Redesigning a minibinder for a Thoeris anti-defense 2-like protein

The binder in this example covers a mixed surface on its target, a Thoeris anti-defense 2-like domain-containing protein. The site runs from the end of a helix, across strands and loops rich in charged residues, to a second helix and the loop that follows it.

The target sequence is: MLSNQSFGQALYAAKLGKRISREGWNGKNMFVFQRPEDKLSLKTVVQQVKSLPQSVKDFLHVNCKNENGDAIPLEDGKPVKFGAYLCMYAADGSIVNGWLASQTDMLATDWCILD

The starting minibinder, 94 residues long, is: GNVITLTRAEVRSSFISRAENMSPRLEDLLEKDKNGKIVLSEEVKKEFAQSRIESFLEVMKEANLVFEGSEEELKALLKEWMAEFLESFIKKLN

Predicted structure:
Amino acid sequence: MLSNQSFGQALYAAKLGKRISREGWNGKNMFVFQRPEDKLSLKTVVQQVKSLPQSVKDFLHVNCKNENGDAIPLEDGKPVKFGAYLCMYAADGSIVNGWLASQTDMLATDWCILD
Amino acid sequence: GNVITLTRAEVRSSFISRAENMSPRLEDLLEKDKNGKIVLSEEVKKEFAQSRIESFLEVMKEANLVFEGSEEELKALLKEWMAEFLESFIKKLN
């Protein structure tokens, strides 16, 4: 465990798969972690990703075009990036997707890097 | 700042910890074969592995972290460790 870290130091540790927490959270067993990005082929996204609504998949398929606007096979389509995001293990034991750092969090120097 | 050199063990620990922070996309891609076993296709495994290796290398670069061995050795190790991780992950689901 490293303590007295800046937000920048803590953030890079989270990007490397570690949990981060603030001393000022006073033992509430709260921590932040990152889910990394994923980049998948358009074919995989349209044909295999189960959690996307069919209307989104249809949009992606219909708009699979070259720079001239001609339809092209999904195999040749632009890959889809699912962006990384921060999550919080909250005091009530839930995992909240989409943790937003406050100005106070970003400027704090009481960050701890956990394992 | 400072450039920090990571040992093989330190790189592996970080890479595996990061792989364990699984995206819902990996779970989305699980299939069942004709025997009901949970599988990932070889194409999907390659796409997922490549994405995670590239993003990990980018984070190392941004954080001024360098591997103690060659870049070629690092890339080979990351491929090996991702393959081992995915095999273990699938095995645990069956």

The binder meets this surface mainly with its first and second helices. From the first, R18 packs against target L16 and P36, R25 against target D38 and F82, and D28 against target V49 and S51. The second stretches from E47, which hydrogen bonds to target S41 and T44, to A63, which rests on target Y12.

All structures and changes in binding described here are computed predictions, not laboratory measurements. Each variant is made from the best design so far, called the template, and is compared with it. Mutations always refer to the binder.

The first variant carries E31M, and its predicted effect is neutral. Position 31 lies on a binder strand, where glutamate and methionine alike only graze target Q48. Exchanging a charged side chain for a nonpolar one probably matters little so near the rim. The starting design remains the template.

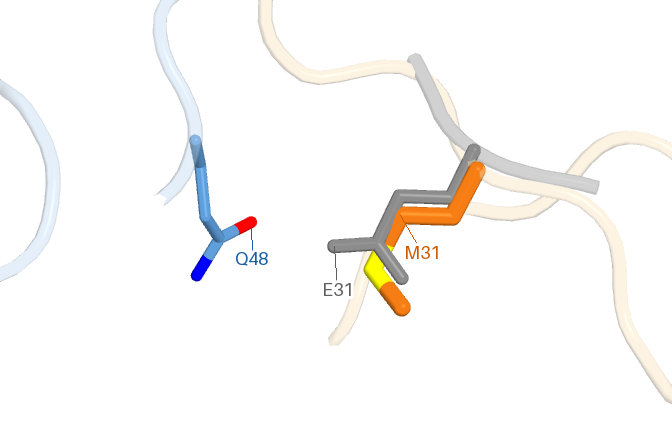
E31M beside target Q48, with the old side chain in gray, the new one in orange and the target in blue. Only one of the repeated predictions is pictured each time, with dashes for its possible hydrogen bonds; the discussion ignores those that don't recur across predictions.

Combining M22W with S55E has a strongly negative predicted effect. In the template, the backbone of M22 in the first helix hydrogen bonds to target R35, and S55 in the second lies against target E37. The variant cannot be placed reliably on the target, so its contacts are unknown. Tryptophan may be too bulky, or the new glutamate may repel target E37. Neither mutation is kept.

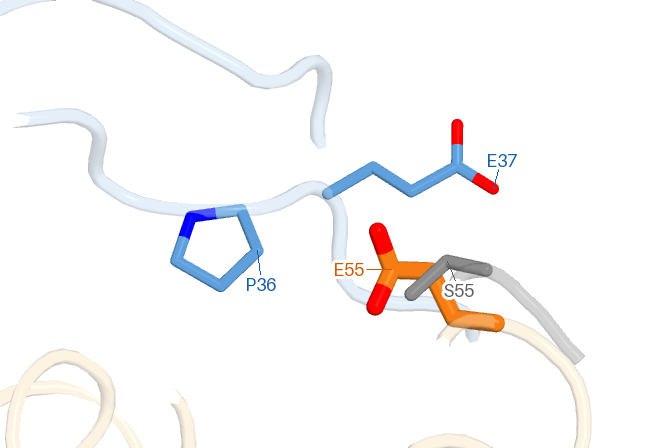
S55E with target P36 and E37.

For N21L together with A63Q, the predicted effect is positive. In the first helix, position 21 trades a hydrogen bond to the backbone of target Q34 for packing against target G17 and F33, a setting suited to leucine. In the second, Q63 preserves alanine's contact with target Y12, adds a hydrogen bond to that residue's backbone and reaches target L16. Either mutation could account for the gain, and both enter the template.

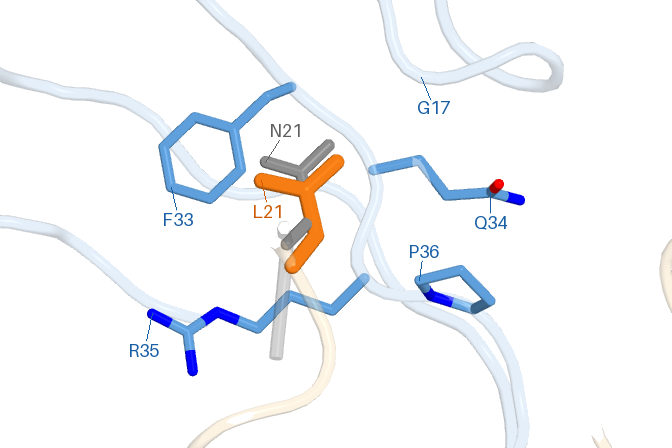
N21L among target G17, F33, Q34, R35 and P36.

The next variant pairs S55N with Q63R, and the predicted effect is negative. Asparagine at 55 settles against target E37, which serine only brushes in this template. Arginine at 63 stays against target Y12 but gives up glutamine's hydrogen bond and its contact with target L16. Those losses are a plausible cause, although this pair alone cannot establish it. The template is unchanged.

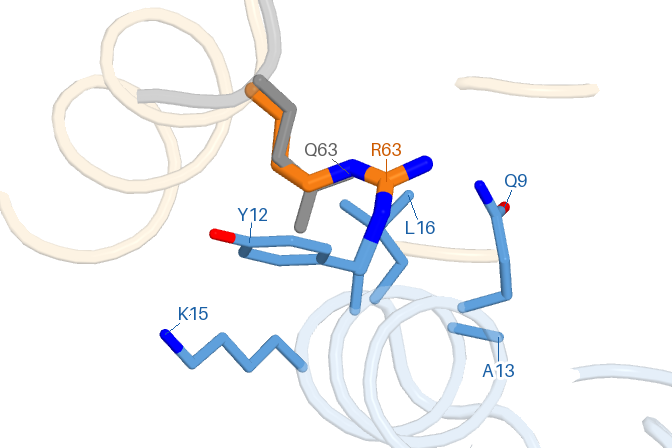
Q63R with target Q9, Y12, A13, K15 and L16.

S55N alone has a strongly positive predicted effect. The asparagine again lies against target E37, and its slightly longer, uncharged side chain may fill space beside the acid without repelling it. Other contacts shift too, with binder M22 coming to rest on target P36 and D38. This variant becomes the template. It differs from the previous one only at position 63, which identifies Q63R as the harmful member of that pair.

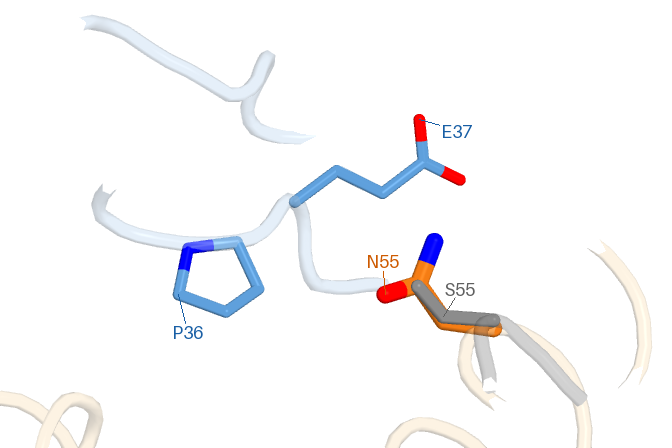
S55N with target P36 and E37.

With L30S and R52K, predicted binding is essentially unchanged. Position 30, in a binder loop, hydrogen bonds to target K50 through its backbone, which serine does just as leucine does. In the second helix, lysine at 52 maintains arginine's hydrogen bond to the backbone of target E37. A neutral pair can mean that both mutations are harmless or that their effects cancel. The variant is not adopted.

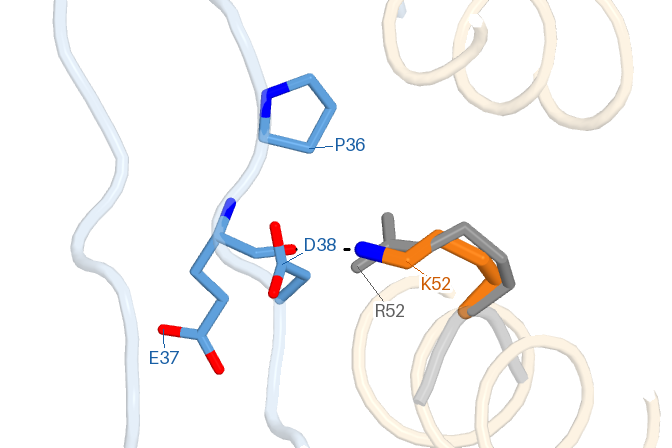
R52K with target P36, E37 and D38.

M22R and L29R, both in the first helix, give a strongly negative predicted effect. In the template, M22 lies on target P36 and D38, and L29 on target Q48 and V49. No dependable bound structure emerges for the variant. Forcing long, charged side chains into sites that held nonpolar ones is a likely problem, though the share of each is unknown. Both are discarded.

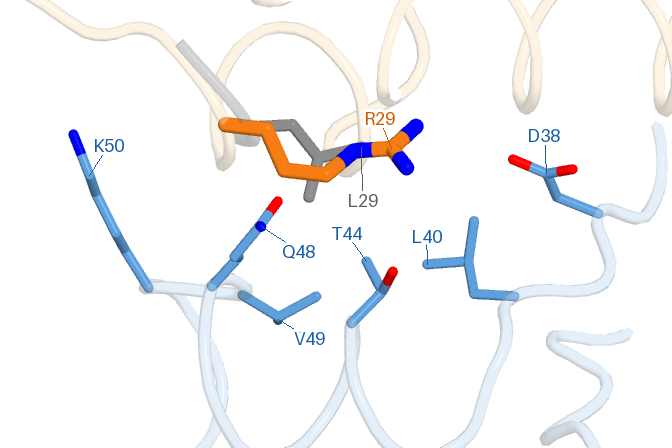
L29R among target D38, L40, T44, Q48, V49 and K50.

When R52K is made by itself, the predicted effect is large and negative. Lysine retains the hydrogen bond to the backbone of target E37 and even forms a salt bridge with target D38, so the local contacts do not explain the result. Farther away, binder D28 loses its packing against target K50, and binder E47 its bond to the backbone of target S41, which may reflect a shift in how the binder sits. The template keeps arginine. The earlier neutral pair now suggests that L30S offsets the cost of R52K.

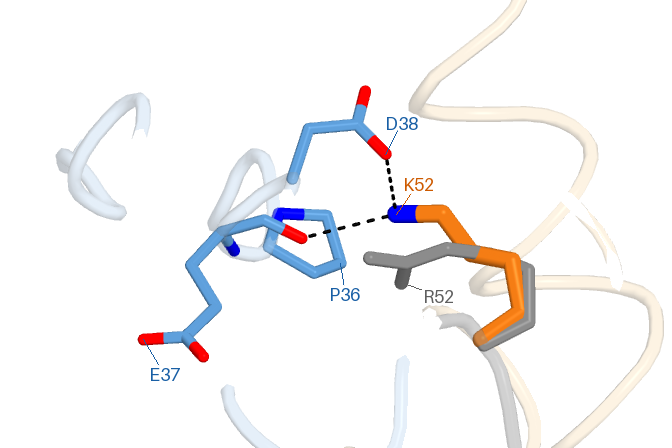
R52K beside target P36, E37 and D38.

The variant bearing R25L and V59A shows a strongly negative predicted effect. In the first helix, R25 both forms a salt bridge with target D38 and lies against the hydrophobic target residues L40 and F82. Leucine reproduces the packing but cannot pair with the acid. In the second helix, position 59 makes only glancing contact with target K15 and L16 as either valine or alanine. The lost salt bridge is the more evident explanation, but a cost from V59A cannot be excluded. Neither is carried forward.

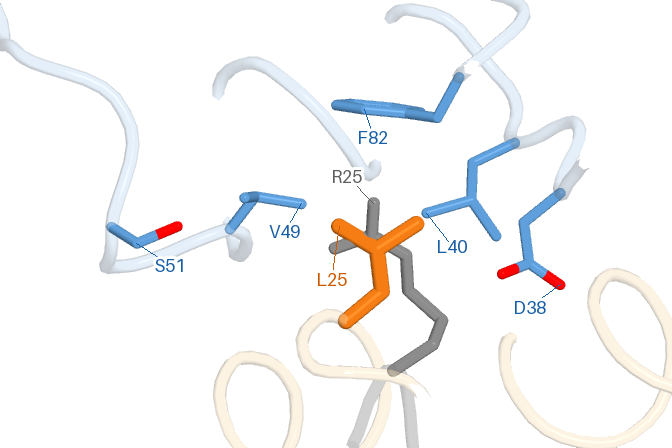
R25L among target D38, L40, V49, S51 and F82.

P24D combined with L30S has a positive predicted effect. Proline at 24, in the first helix, scarcely reaches target R35, whereas aspartate forms a salt bridge with it. That negative charge may also ease the close approach of binder R25 to the same target arginine. Serine at 30 preserves the backbone hydrogen bond to target K50. The salt bridge cannot be given sole credit, particularly as L30S appears helpful alongside R52K. Both mutations join the template.

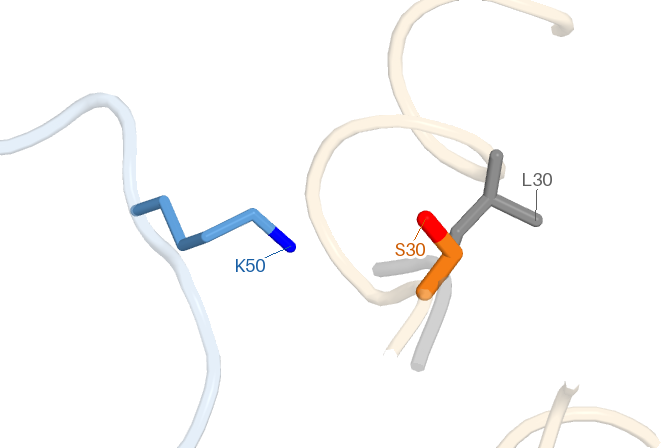
L30S beside target K50.

For S51A with Q63R, both in the second helix, the predicted effect is strongly negative. Binder S51 hydrogen bonds to target D38 and to the backbone of target K39, and alanine, lacking a hydroxyl, does neither. Arginine at 63 remains on target Y12 but leaves target L16 and brings its positive charge close to target K15. Lost hydrogen bonds and charge repulsion may both contribute, and the template stands.

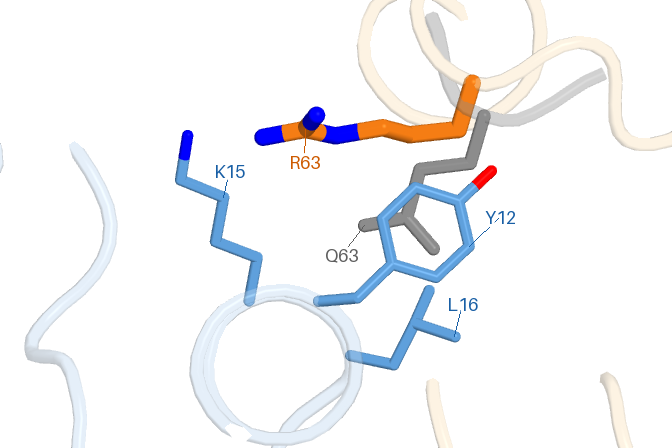
Q63R with target Y12, K15 and L16.

The single mutation D28K produces a large negative predicted effect. From the first helix, the aspartate nestles against the target loop of V49, K50 and S51, hydrogen bonding to its backbone and to the serine. Lysine only skims this region, and the neighboring binder E27 loses its backbone bond to target K50. A short hydrogen bond acceptor appears to fit here in a way that a long, positive donor cannot. Aspartate is retained.

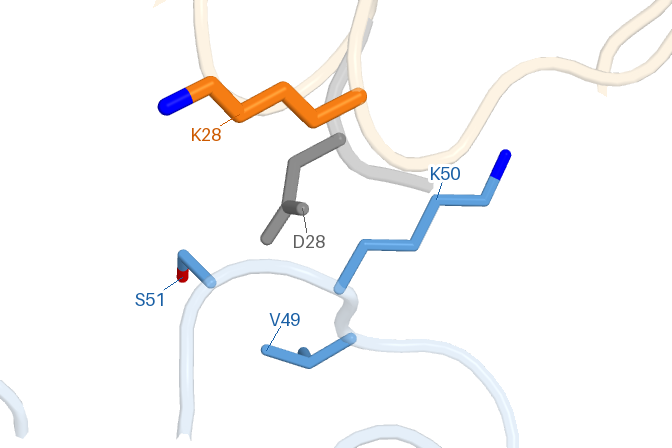
D28K with target V49, K50 and S51.

Introducing M22A and S51H gives a positive predicted effect. Alanine at 22 largely withdraws from target R35 and D38, against which methionine rests. Histidine at 51 replaces serine's hydrogen bonds with one to target E37 and lays its ring along target E37, D38 and K39. Binder S17 and L21 also gain contact with target G17. Broader coverage by histidine, relief of crowding by alanine, or both may be responsible. This variant becomes the template.

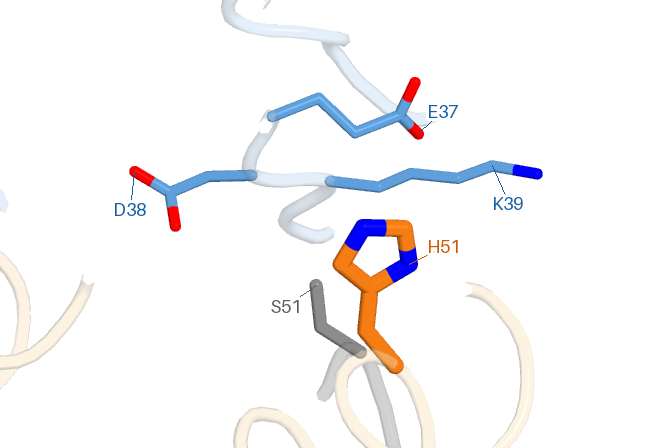
S51H with target E37, D38 and K39.

The predicted effect of A22Y with E47Y is strongly negative. In the template, A22 sits just off target R35, P36 and D38, while E47 rests on target L40 and hydrogen bonds to target S41 and T44. The variant's position on the target is too uncertain to interpret. An aromatic ring may crowd position 22, and tyrosine is unlikely to reproduce the carboxylate's bonds at 47. Both mutations are set aside.

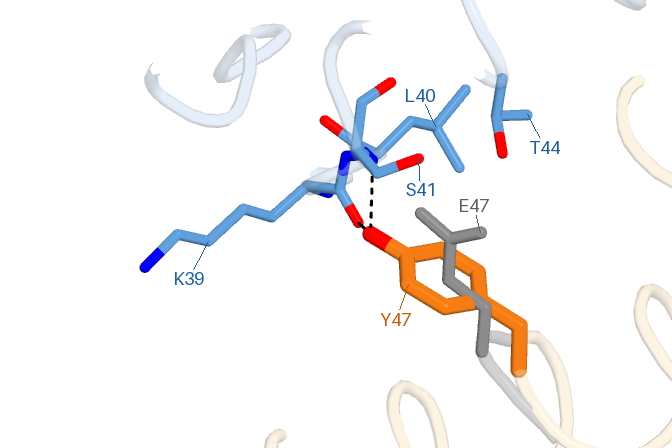
E47Y with target K39, L40, S41 and T44.

S14I paired with S30Y has a large negative predicted effect. In the first helix, isoleucine at 14 still touches target L16 but cannot make serine's hydrogen bond to its backbone. Nearby, binder S17 parts from target G17, and binder R18 loses its bond to target Q34. Tyrosine at 30 keeps the backbone bond to target K50. The losses cluster near position 14, which points toward S14I without clearing S30Y. Both serines stay.

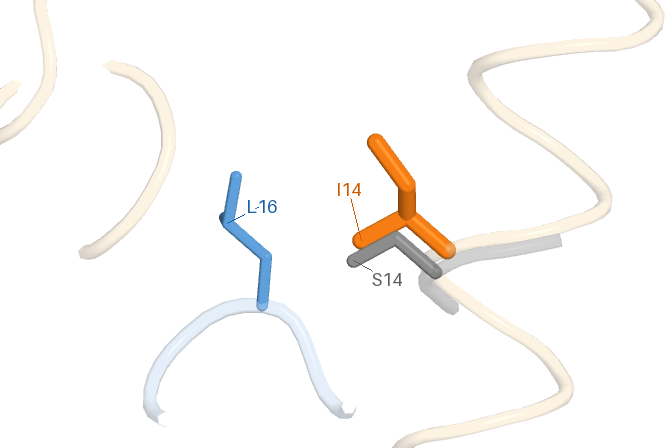
S14I beside target L16.

With E31N, the predicted effect is negligible. The glutamate's faint contact with target Q48 disappears, and asparagine finds no lasting partner. A bond between the backbones of binder D28 and target K50 is also lost, at no evident cost. As with methionine, the result suggests that position 31 contributes little, and the template is left as it is.

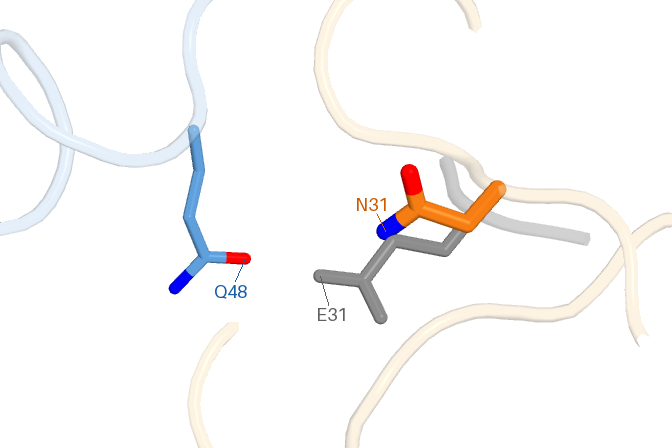
E31N beside target Q48.

The best design overall is therefore the template established by M22A and S51H. It carries N21L, M22A, P24D, L30S, S51H, S55N and A63Q. Its predicted binding is far better than that of the starting design, and its interface is modelled with confidence.

Its sequence is: GNVITLTRAEVRSSFISRAELASDRLEDLSEKDKNGKIVLSEEVKKEFAQHRIENFLEVMKEQNLVFEGSEEELKALLKEWMAEFLESFIKKLN

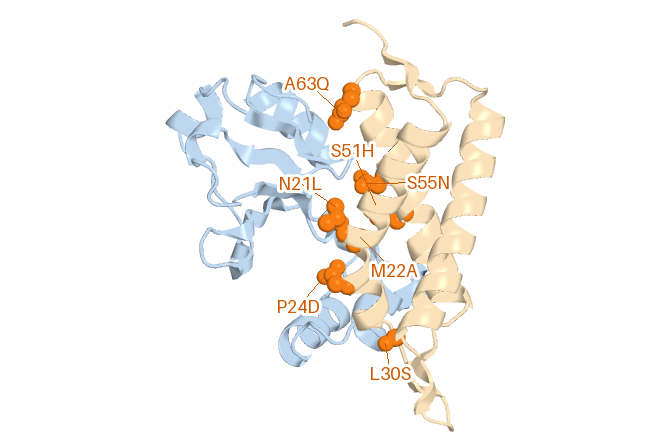
The final complex, with the target in pale blue, the binder in pale orange and the side chains that differ from the start as orange spheres.

The predictions favor a binder that complements the target's charged central stretch. In the best model, binder D24 pairs with target R35, and binder R25 and R52 pair with target D38, with R25 also covering target L40 and F82. Polar side chains without a negative charge suit the positions packed against target E37: asparagine at 55, the clearest individual gain, and histidine at 51. Toward the target's K50 loop, the predictions favor aspartate at binder position 28, accompanied by a nonpolar L29 and by E47 bonding to target S41 and T44. At the other end, they favor glutamine at 63 against target Y12 and L16, leucine at 21 against target F33, and a serine at 14 that can bond to the target backbone. Small residues serve at binder positions 22 and 30, while 31 tolerates the replacements tried.

The clearest things to avoid, according to the predictions, are lysine at binder position 28, lysine at 52 on its own, and arginine at 63. Large aromatic or charged residues at 22, arginine at 29, glutamate at 55 and loss of the polar contacts at 14, 25, 47 or 51 also look unfavorable. These last warnings, like many of the preferences above, rest on paired mutations and are correspondingly less certain.